# A minibinder against a Rossellomorea sigma-70 region 2 protein

The target is an RNA polymerase sigma-70 region 2 domain-containing protein from Rossellomorea.

Target sequence: MIFADMESIMRKIYKYCLSLTKSACQAEDLVQETMLKAYNVKSCEPGRILTISFLYTTAKNLFIDEKRRRVTGSVLKCKLLISQRKG

Starting minibinder: NPSPETLVRMYREAIEYLSRYIRRLEAALEAIDGNSEEGRRERRRLRRRIREIRKIRDRLRVQMGEAALQQ

A model of the two together, with the target as the first chain:
């Protein structure tokens, strides 16, 4: 189901990531990392059905991990991706 | 539960997403100045990321082929 309507799913995930990050740039980065992690899980577990709930949980966990790293001095991933975009 | 046709479509969409992401990273790689140590370090980091994403995409391609055989 989740793979059947990619545009709707991506819109929902982006809105969620925007609510977490409060920044369009950071939201885009979080979506990309979320989808990458989800597709990596799928690639390791053939036949697994990725749900929207799994994507939301994945995004939230990634967001929390990035916040935790910033508090401990870790580099925020969004800063790296912004630098690589050049625009 | 999804039919083999639905699974193949799902894999194709994932593969296309990752392909677009790889192309973005490859363009960024070409824009990074390789004449400084910082630039060379960033290029190496980006190349590793591209390889990692390609491995994920390759696994999905294999799985898509397997799903297509489950007609």
């Amino acid at each position: 189901m989740i793979f059947a309507d990619m545009e709707s799913i991506m819109r929902k995930i982006y809105k969620y990531c925007l609510s977490l990050t409060k920044s369009a740039c950071q939201a885009e980065d979080l979506v990309q990392e979320t989808m990458l992690k989800a597709y990596n899980v799928k690639s390791c577990e053939p036949g697994r059905i990725l749900t929207i709930s799994f994507l939301y949980t994945t995004a939230k966990n990634l967001f929390i991990d990035e916040k935790r790293r910033r508090v401990t001095g870790s580099v925020l991933k969004c800063k790296l991706l912004i630098s690589q975009r050049k625009g | 539960n999804p039919s083999p046709e639905t699974l193949v479509r799902m894999y194709r969409e994932a593969i296309e997403y990752l392909s677009r992401y790889i192309r973005r990273l490859e363009a960024a790689l070409e824009a990074i100045d390789g004449n400084s140590e910082e630039g060379r370090r960033e290029r190496r980091r980006l190349r590793r990321r591209i390889r990692e994403i390609r491995k994920i995409r390759d696994r999905l391609r294999v799985q898509m082929g397997e799903a297509a055989l489950q007609q």

Every structure and effect described here comes from computer prediction, with nothing measured in the lab.

## The face along target M6, Q32 and Y39

In terms of predicted binding, E13F makes the binder far inferior to the starting design. Binder E13, in helix 1, packs against target M6. Phenylalanine might seem a natural partner for methionine, but the mutant cannot be placed on the target with confidence. The ring may be too bulky or rigid for this spot.

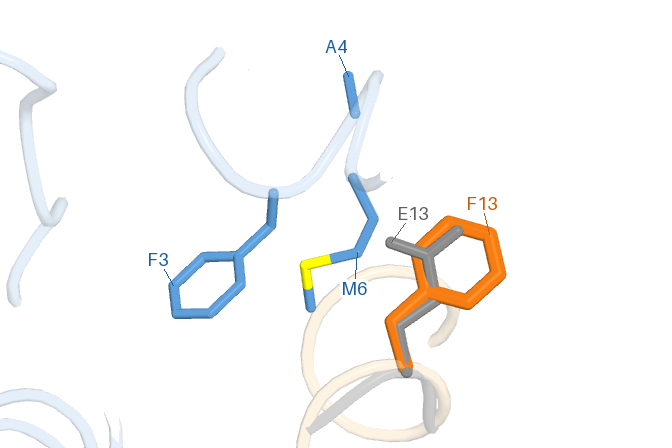
E13F laid onto the earlier pose near target F3, A4 and M6, with the old side chain gray, the new one orange and target residues blue. Dashes in these pictures mark polar contacts in a single prediction; only those that persist from model to model count as bonds in the text.

If I had to sum up the prediction for I56V in a word, it'd be better. Valine at this helix 2 position lies against target Y39 and N40, just as isoleucine does. Elsewhere, binder Y17 reaches target M10 and binder L60 reaches target Y39, although binder R24 loses its hydrogen bond to target Q32. Removing one carbon may let the helices settle more snugly. This mutant becomes the current lead.

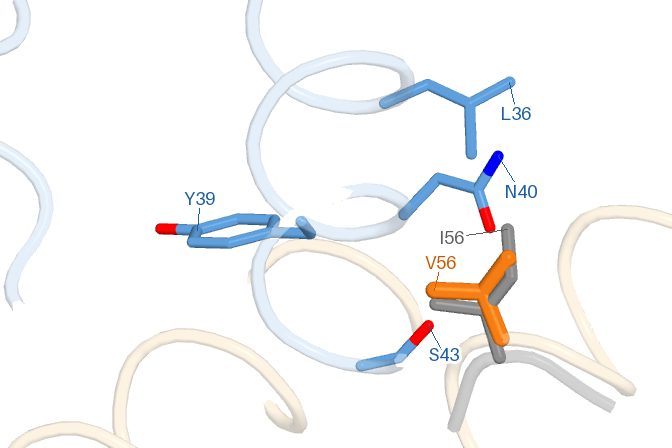
I56V with target L36, Y39, N40 and S43.

The Y17H mutant is predicted to bind the target far less tightly than the current lead. Binder Y17, in helix 1, rests on target M10, M35 and Y39. Histidine keeps those partners and adds hydrogen bonds to target Q32 and Y39, while binder Y21 comes off target L36. I suspect the smaller, more polar ring covers this greasy patch poorly, and the new bonds do not compensate.

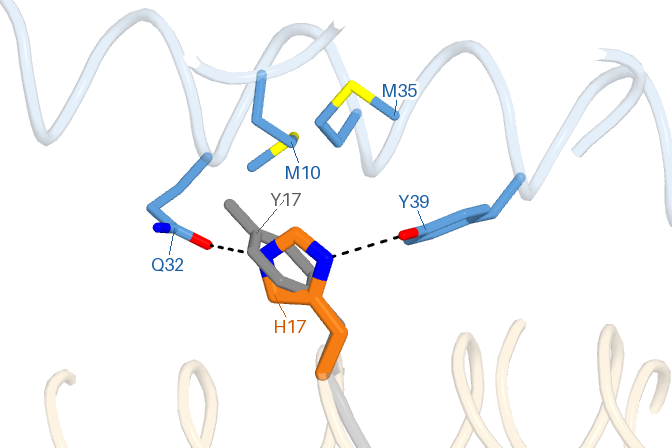
Y17H with target M10, Q32, M35 and Y39, the old binder laid onto the new pose.

The binder is next changed by Y21M, and what follows for predicted binding is severe impairment. One helical turn beyond position 17, binder Y21 lies across target Q32 and L36. With methionine there, no reliable pose emerges. Being hydrophobic is apparently not enough, and the site may need tyrosine's broad, stiff ring.

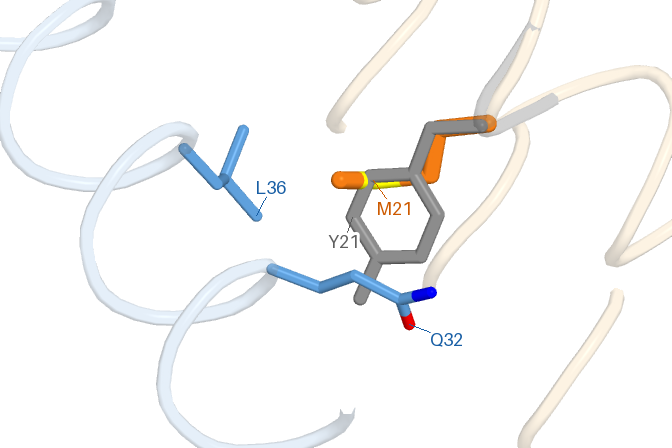
Y21M laid onto the earlier pose, with target Q32 and L36.

With R24Y, the modelled association with the target seems to deteriorate sharply. Binder R24, further along helix 1, only grazes target Q32 in the current lead. The tyrosine instead sits against target C44 in a shifted pose, and binder Y17, R59 and L60 lose packing against target M10, S43 and Y39, respectively. The new contact apparently comes at the expense of the original arrangement.

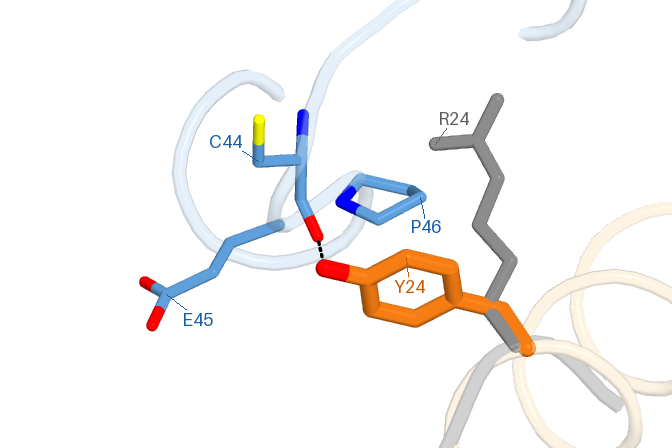
R24Y with target C44, E45 and P46, the old binder laid onto the new pose.

## Binder position 10, target K42 and the neighbouring loop

Put simply, M10Q is predicted to make the binder stick to the target more tightly. The binder's methionine, early in helix 1, has no consistent partner in the current lead. Glutamine packs against target M1 and I49 and hydrogen-bonds to target K42. Binder L7 also meets target G47, though binder L60 leaves target Y39. An amide on a flexible stem seems well suited to a site mixing nonpolar surface with a lysine. The mutant is now the current lead, carrying I56V and M10Q.

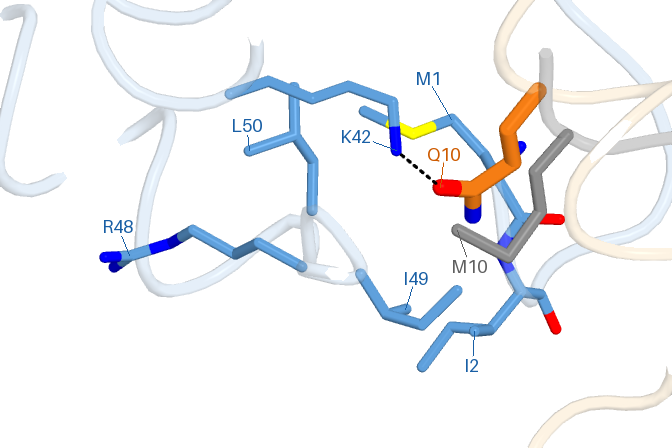
M10Q with target M1, I2, K42, R48, I49 and L50.

As far as binding goes, Q10L is expected to leave the binder inferior to the current lead. Leucine cannot make glutamine's hydrogen bond to target K42, and it also loses target M1 and only brushes I49. Similar size without the polar tip does not appear to suffice.

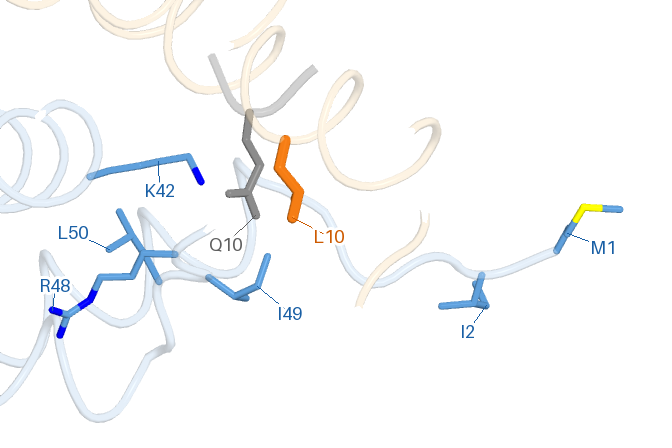
Q10L with target M1, I2, K42, R48, I49 and L50.

My one-word summary of the prediction for Q10W is worse. Tryptophan finds plenty to lie against, namely target F3, Y39, K42 and L50, but gives up the hydrogen bond to K42. The binder's grip on the target loop also loosens: P2 leaves I49, L7 leaves G47, and Y11 loses its hydrogen bond to the G47 backbone. The big ring probably crowds its neighbours away.

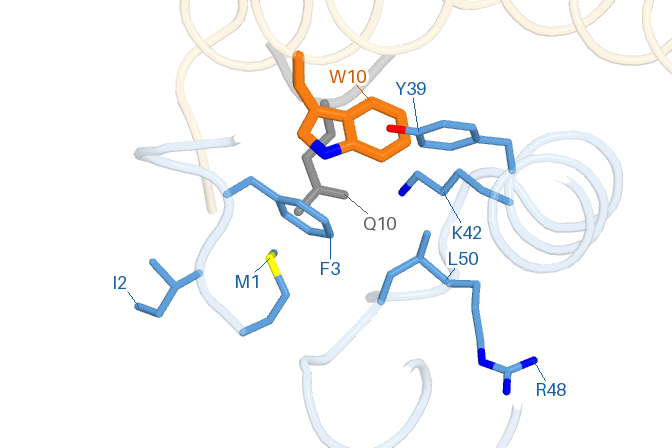
Q10W with target M1, I2, F3, Y39, K42, R48 and L50.

## Along helix 1 and the rim

The R24E mutant is computed to bind far less tightly than the current lead. In the lead's model, binder R24 touches target Q84 and lies near the like charge of target R85, so reversing the charge looks attractive on paper. Yet the mutant has no dependable pose, and those contacts do not explain why. Both tyrosine and glutamate fare badly here, suggesting that arginine matters more than its variable contacts imply.

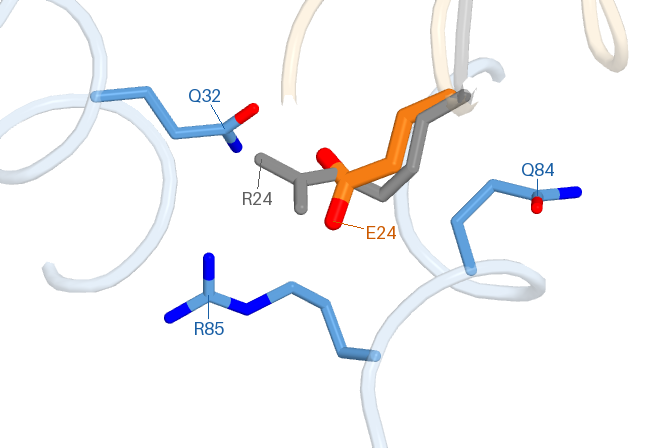
R24E laid onto the earlier pose, with target Q32, Q84 and R85.

When the binder is changed by L18E, the predicted consequence is a major impairment of binding. Binder L18 packs against target Y39, whereas the glutamate mutant cannot be docked convincingly. Burying a carboxylate beside that ring would be costly, and the replacement might also disturb packing between the binder's own helices.

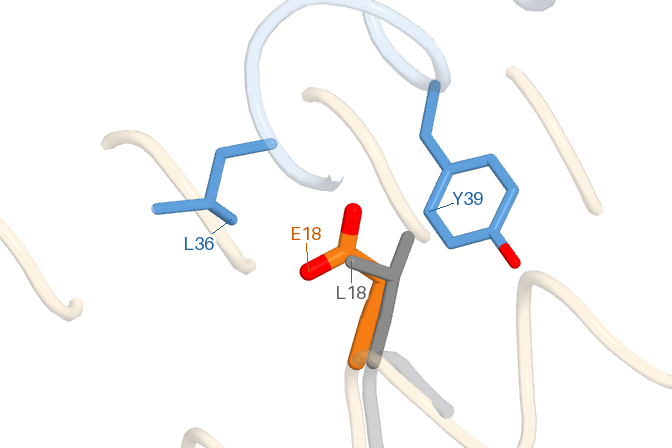
L18E with target L36 and Y39.

With I32Y, the predicted association seems to hold. Binder I32 sits in the loop between the helices and makes no lasting contact with the target. Tyrosine just skims target L80, probably too lightly to matter, and the replacement is not kept.

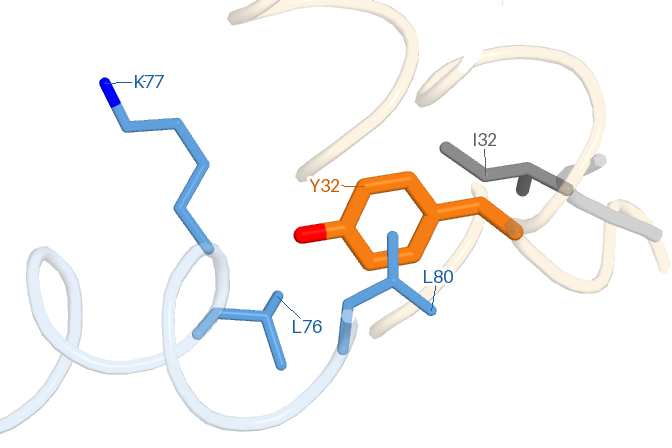
I32Y with target L76, K77 and L80.

In plain terms, R9T should, by prediction, leave the binder sticking about as before. Binder R9 hydrogen-bonds to the backbone of target M1, which the shorter threonine does not reach, while binder Q10 picks up target F3. A bond to a chain end that is likely mobile may be worth little. The current lead stays.

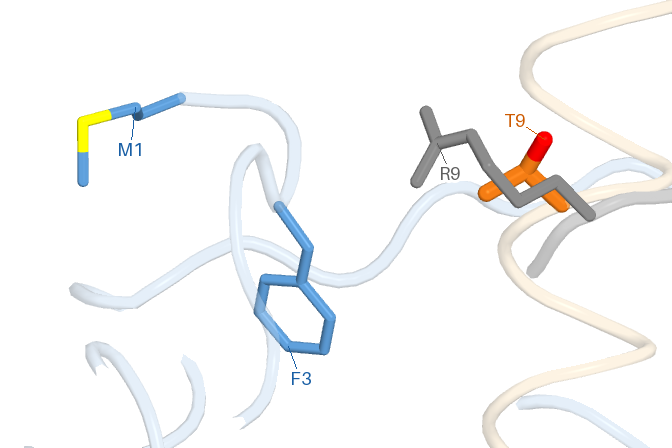
R9T with target M1 and F3.

For target binding, the prediction puts Q10A below the current lead. Alanine gives up glutamine's contacts with target M1, I49 and K42 and merely grazes F3. Binder P2, L7 and Y11 lose packing too, which new contacts from binder L18 and L60 do not offset. Since small, medium and large nonpolar side chains all trail glutamine, its combination of reach and hydrogen bonding is the likely advantage.

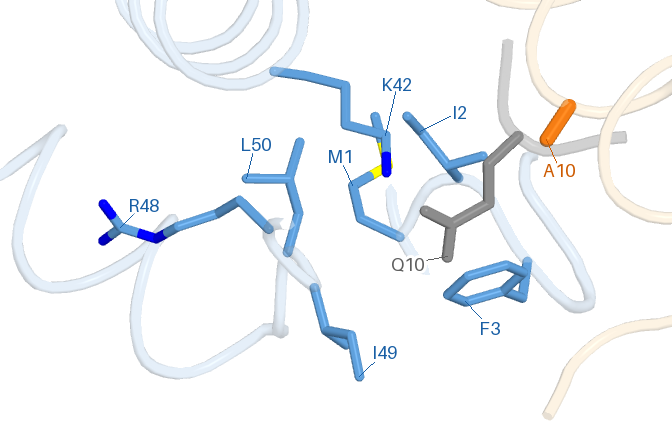
Q10A with target M1, I2, F3, K42, R48, I49 and L50.

In a word, the forecast for A28L is neutral. Binder A28, late in helix 1, is only just in touch with target L80, and leucine finds no stable partner at all. The added bulk appears to fall outside the interface, and it is not carried forward.

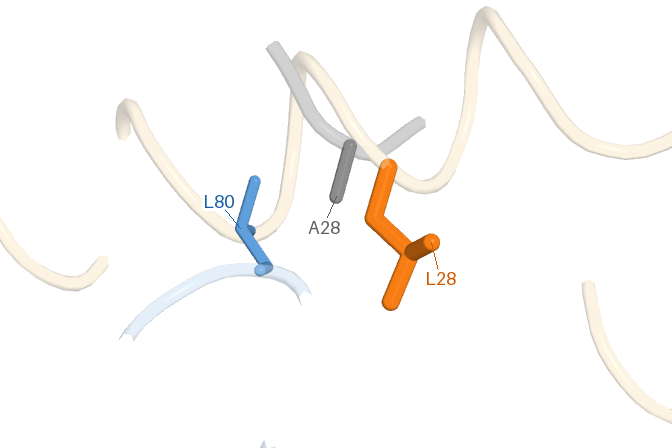
A28L with target L80.

## Both helices over target L36 to P46

The I53Y mutant is predicted to bind more tightly than the current lead. Old and new side chains at this helix 2 position both pack on target L36. Around them, binder Y17 trades target M10 for L36, binder L18 leaves target Y39, and binder R49 is no longer near the like charge of target K77. That last change also occurs in mutants that gain nothing, so better aromatic coverage of L36 seems the likelier reason. This becomes the current lead, with I53Y added to I56V and M10Q.

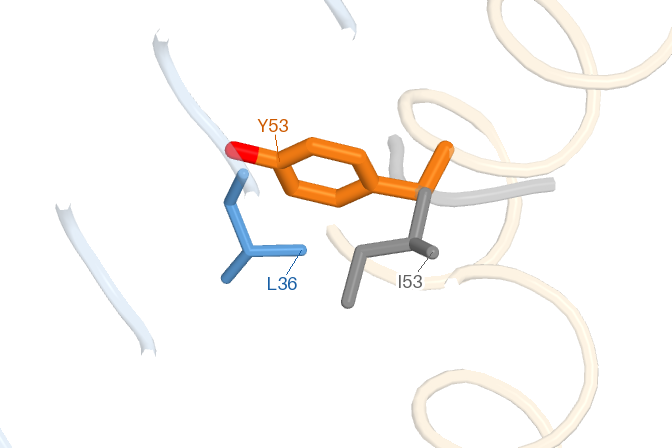
I53Y with target L36.

Changing the binder by Q63V brings a predicted impairment of binding. Binder Q63, late in helix 2, hydrogen-bonds to the backbone of target S43 and packs against S43 and P46. Valine is short, has no amide and scarcely reaches S43. The pose shifts, and although binder Y17 and L18 gain contacts, binder P2 and L7 come away from the target loop. Glutamine probably helps fix this end of the interface.

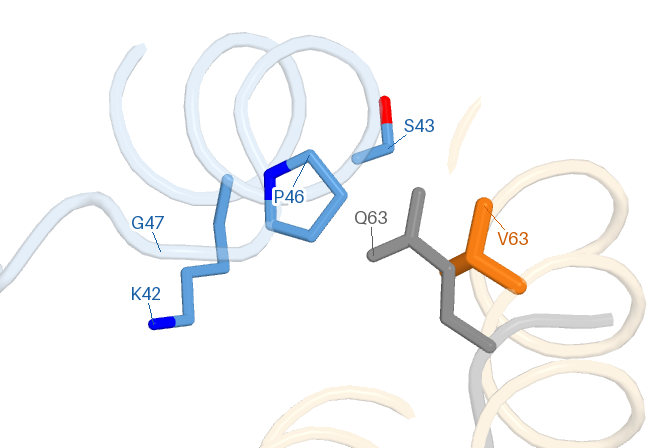
Q63V with target K42, S43, P46 and G47.

With A14S, the computed association seems to deteriorate badly. Binder A14, in helix 1, sits against target Y39, and so does the serine. Binder L18 regains target Y39 and binder Y17 loses target L36, changes that hardly explain so large a drop. My guess is that the hydroxyl is buried without a partner, and serine's weaker preference for helices may add to the cost.

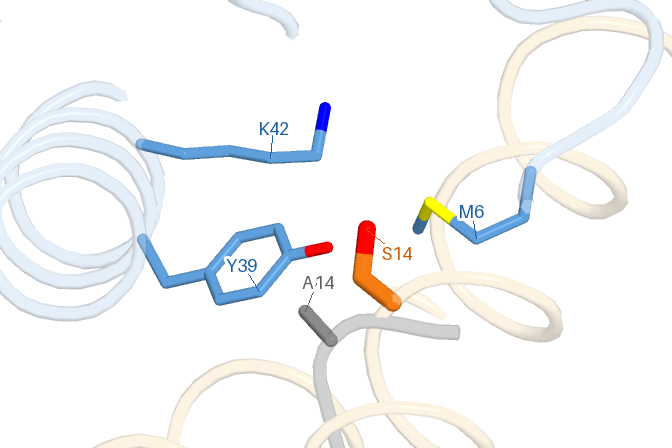
A14S with target M6, Y39 and K42.

Put simply, Y17H on this newer background is predicted to make the binder stick far less tightly. Binder Y17 now covers target M35, L36 and Y39. Histidine exchanges L36 for target M10 and again hydrogen-bonds to target Q32 and Y39, but the pose moves and binder P2 and L7 lose the target loop. The same result on two backgrounds supports a preference for the larger, less polar ring.

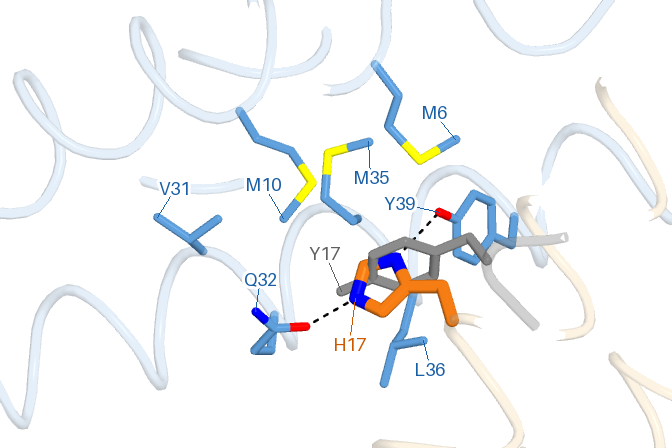
Y17H with target M6, M10, V31, Q32, M35, L36 and Y39, the old binder laid onto the new pose.

In terms of expected binding, E52D leaves the binder on par with the current lead. Binder E52, in helix 2, has only a glancing contact with target N40. Aspartate keeps the charge and loses that touch at no apparent cost, so the lead is unchanged.

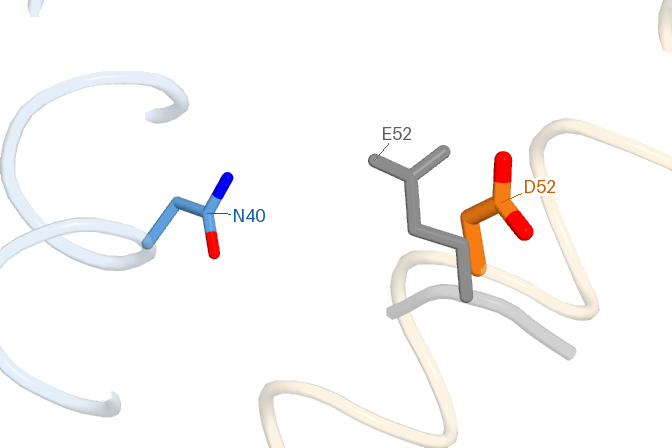
E52D with target N40.

## What this target wants from a binder

The best design overall carries M10Q, I53Y and I56V. It is predicted to bind far better than the starting design, with a confidently modelled interface.

Final sequence: NPSPETLVRQYREAIEYLSRYIRRLEAALEAIDGNSEEGRRERRRLRRRIREYRKVRDRLRVQMGEAALQQ

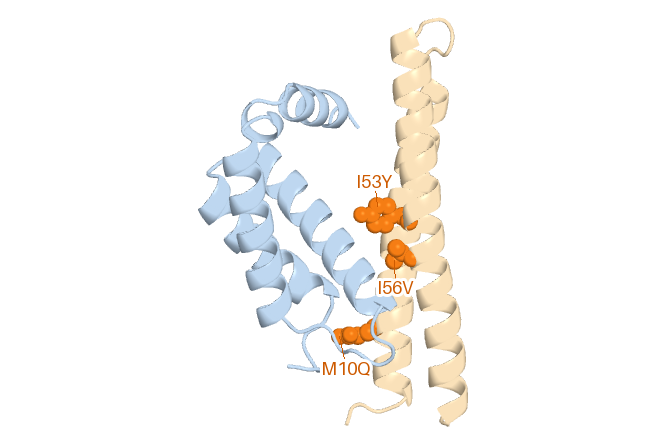
The whole final complex, with the target pale blue, the binder pale orange and side chains that differ from the start as orange spheres.

The predictions favor a closely fitted, largely nonpolar centre over target M35, L36 and Y39. On the binder, that means tyrosines at 17, 21 and 53, alanine at 14, a hydrophobic leucine at 18, and the compact valine at 56 beside target N40.

Around that centre, they favor long polar side chains. Binder Q10 bonds to target K42 and the L50 backbone, while binder P2, L7 and Y11 hold the same target loop at G47 and I49. Binder R59 and Q63 bond to target S43, with binder L60 packed alongside. Binder R24 bonds to target Q32, binder R49 forms a salt bridge with target E33, and binder E13 rests on target M6. Binder positions 9, 28, 32 and 52 tolerate the replacements tried.

The predictions argue against serine at 14, histidine at 17, glutamate at 18 and methionine at 21. They also disfavor swapping either glutamine for a nonpolar residue, placing phenylalanine at 13, and replacing R24 with tyrosine or glutamate. An extra hydrogen bond or a bigger ring is no assurance of better predicted binding, especially when the binder loses its hold on the target loop in exchange.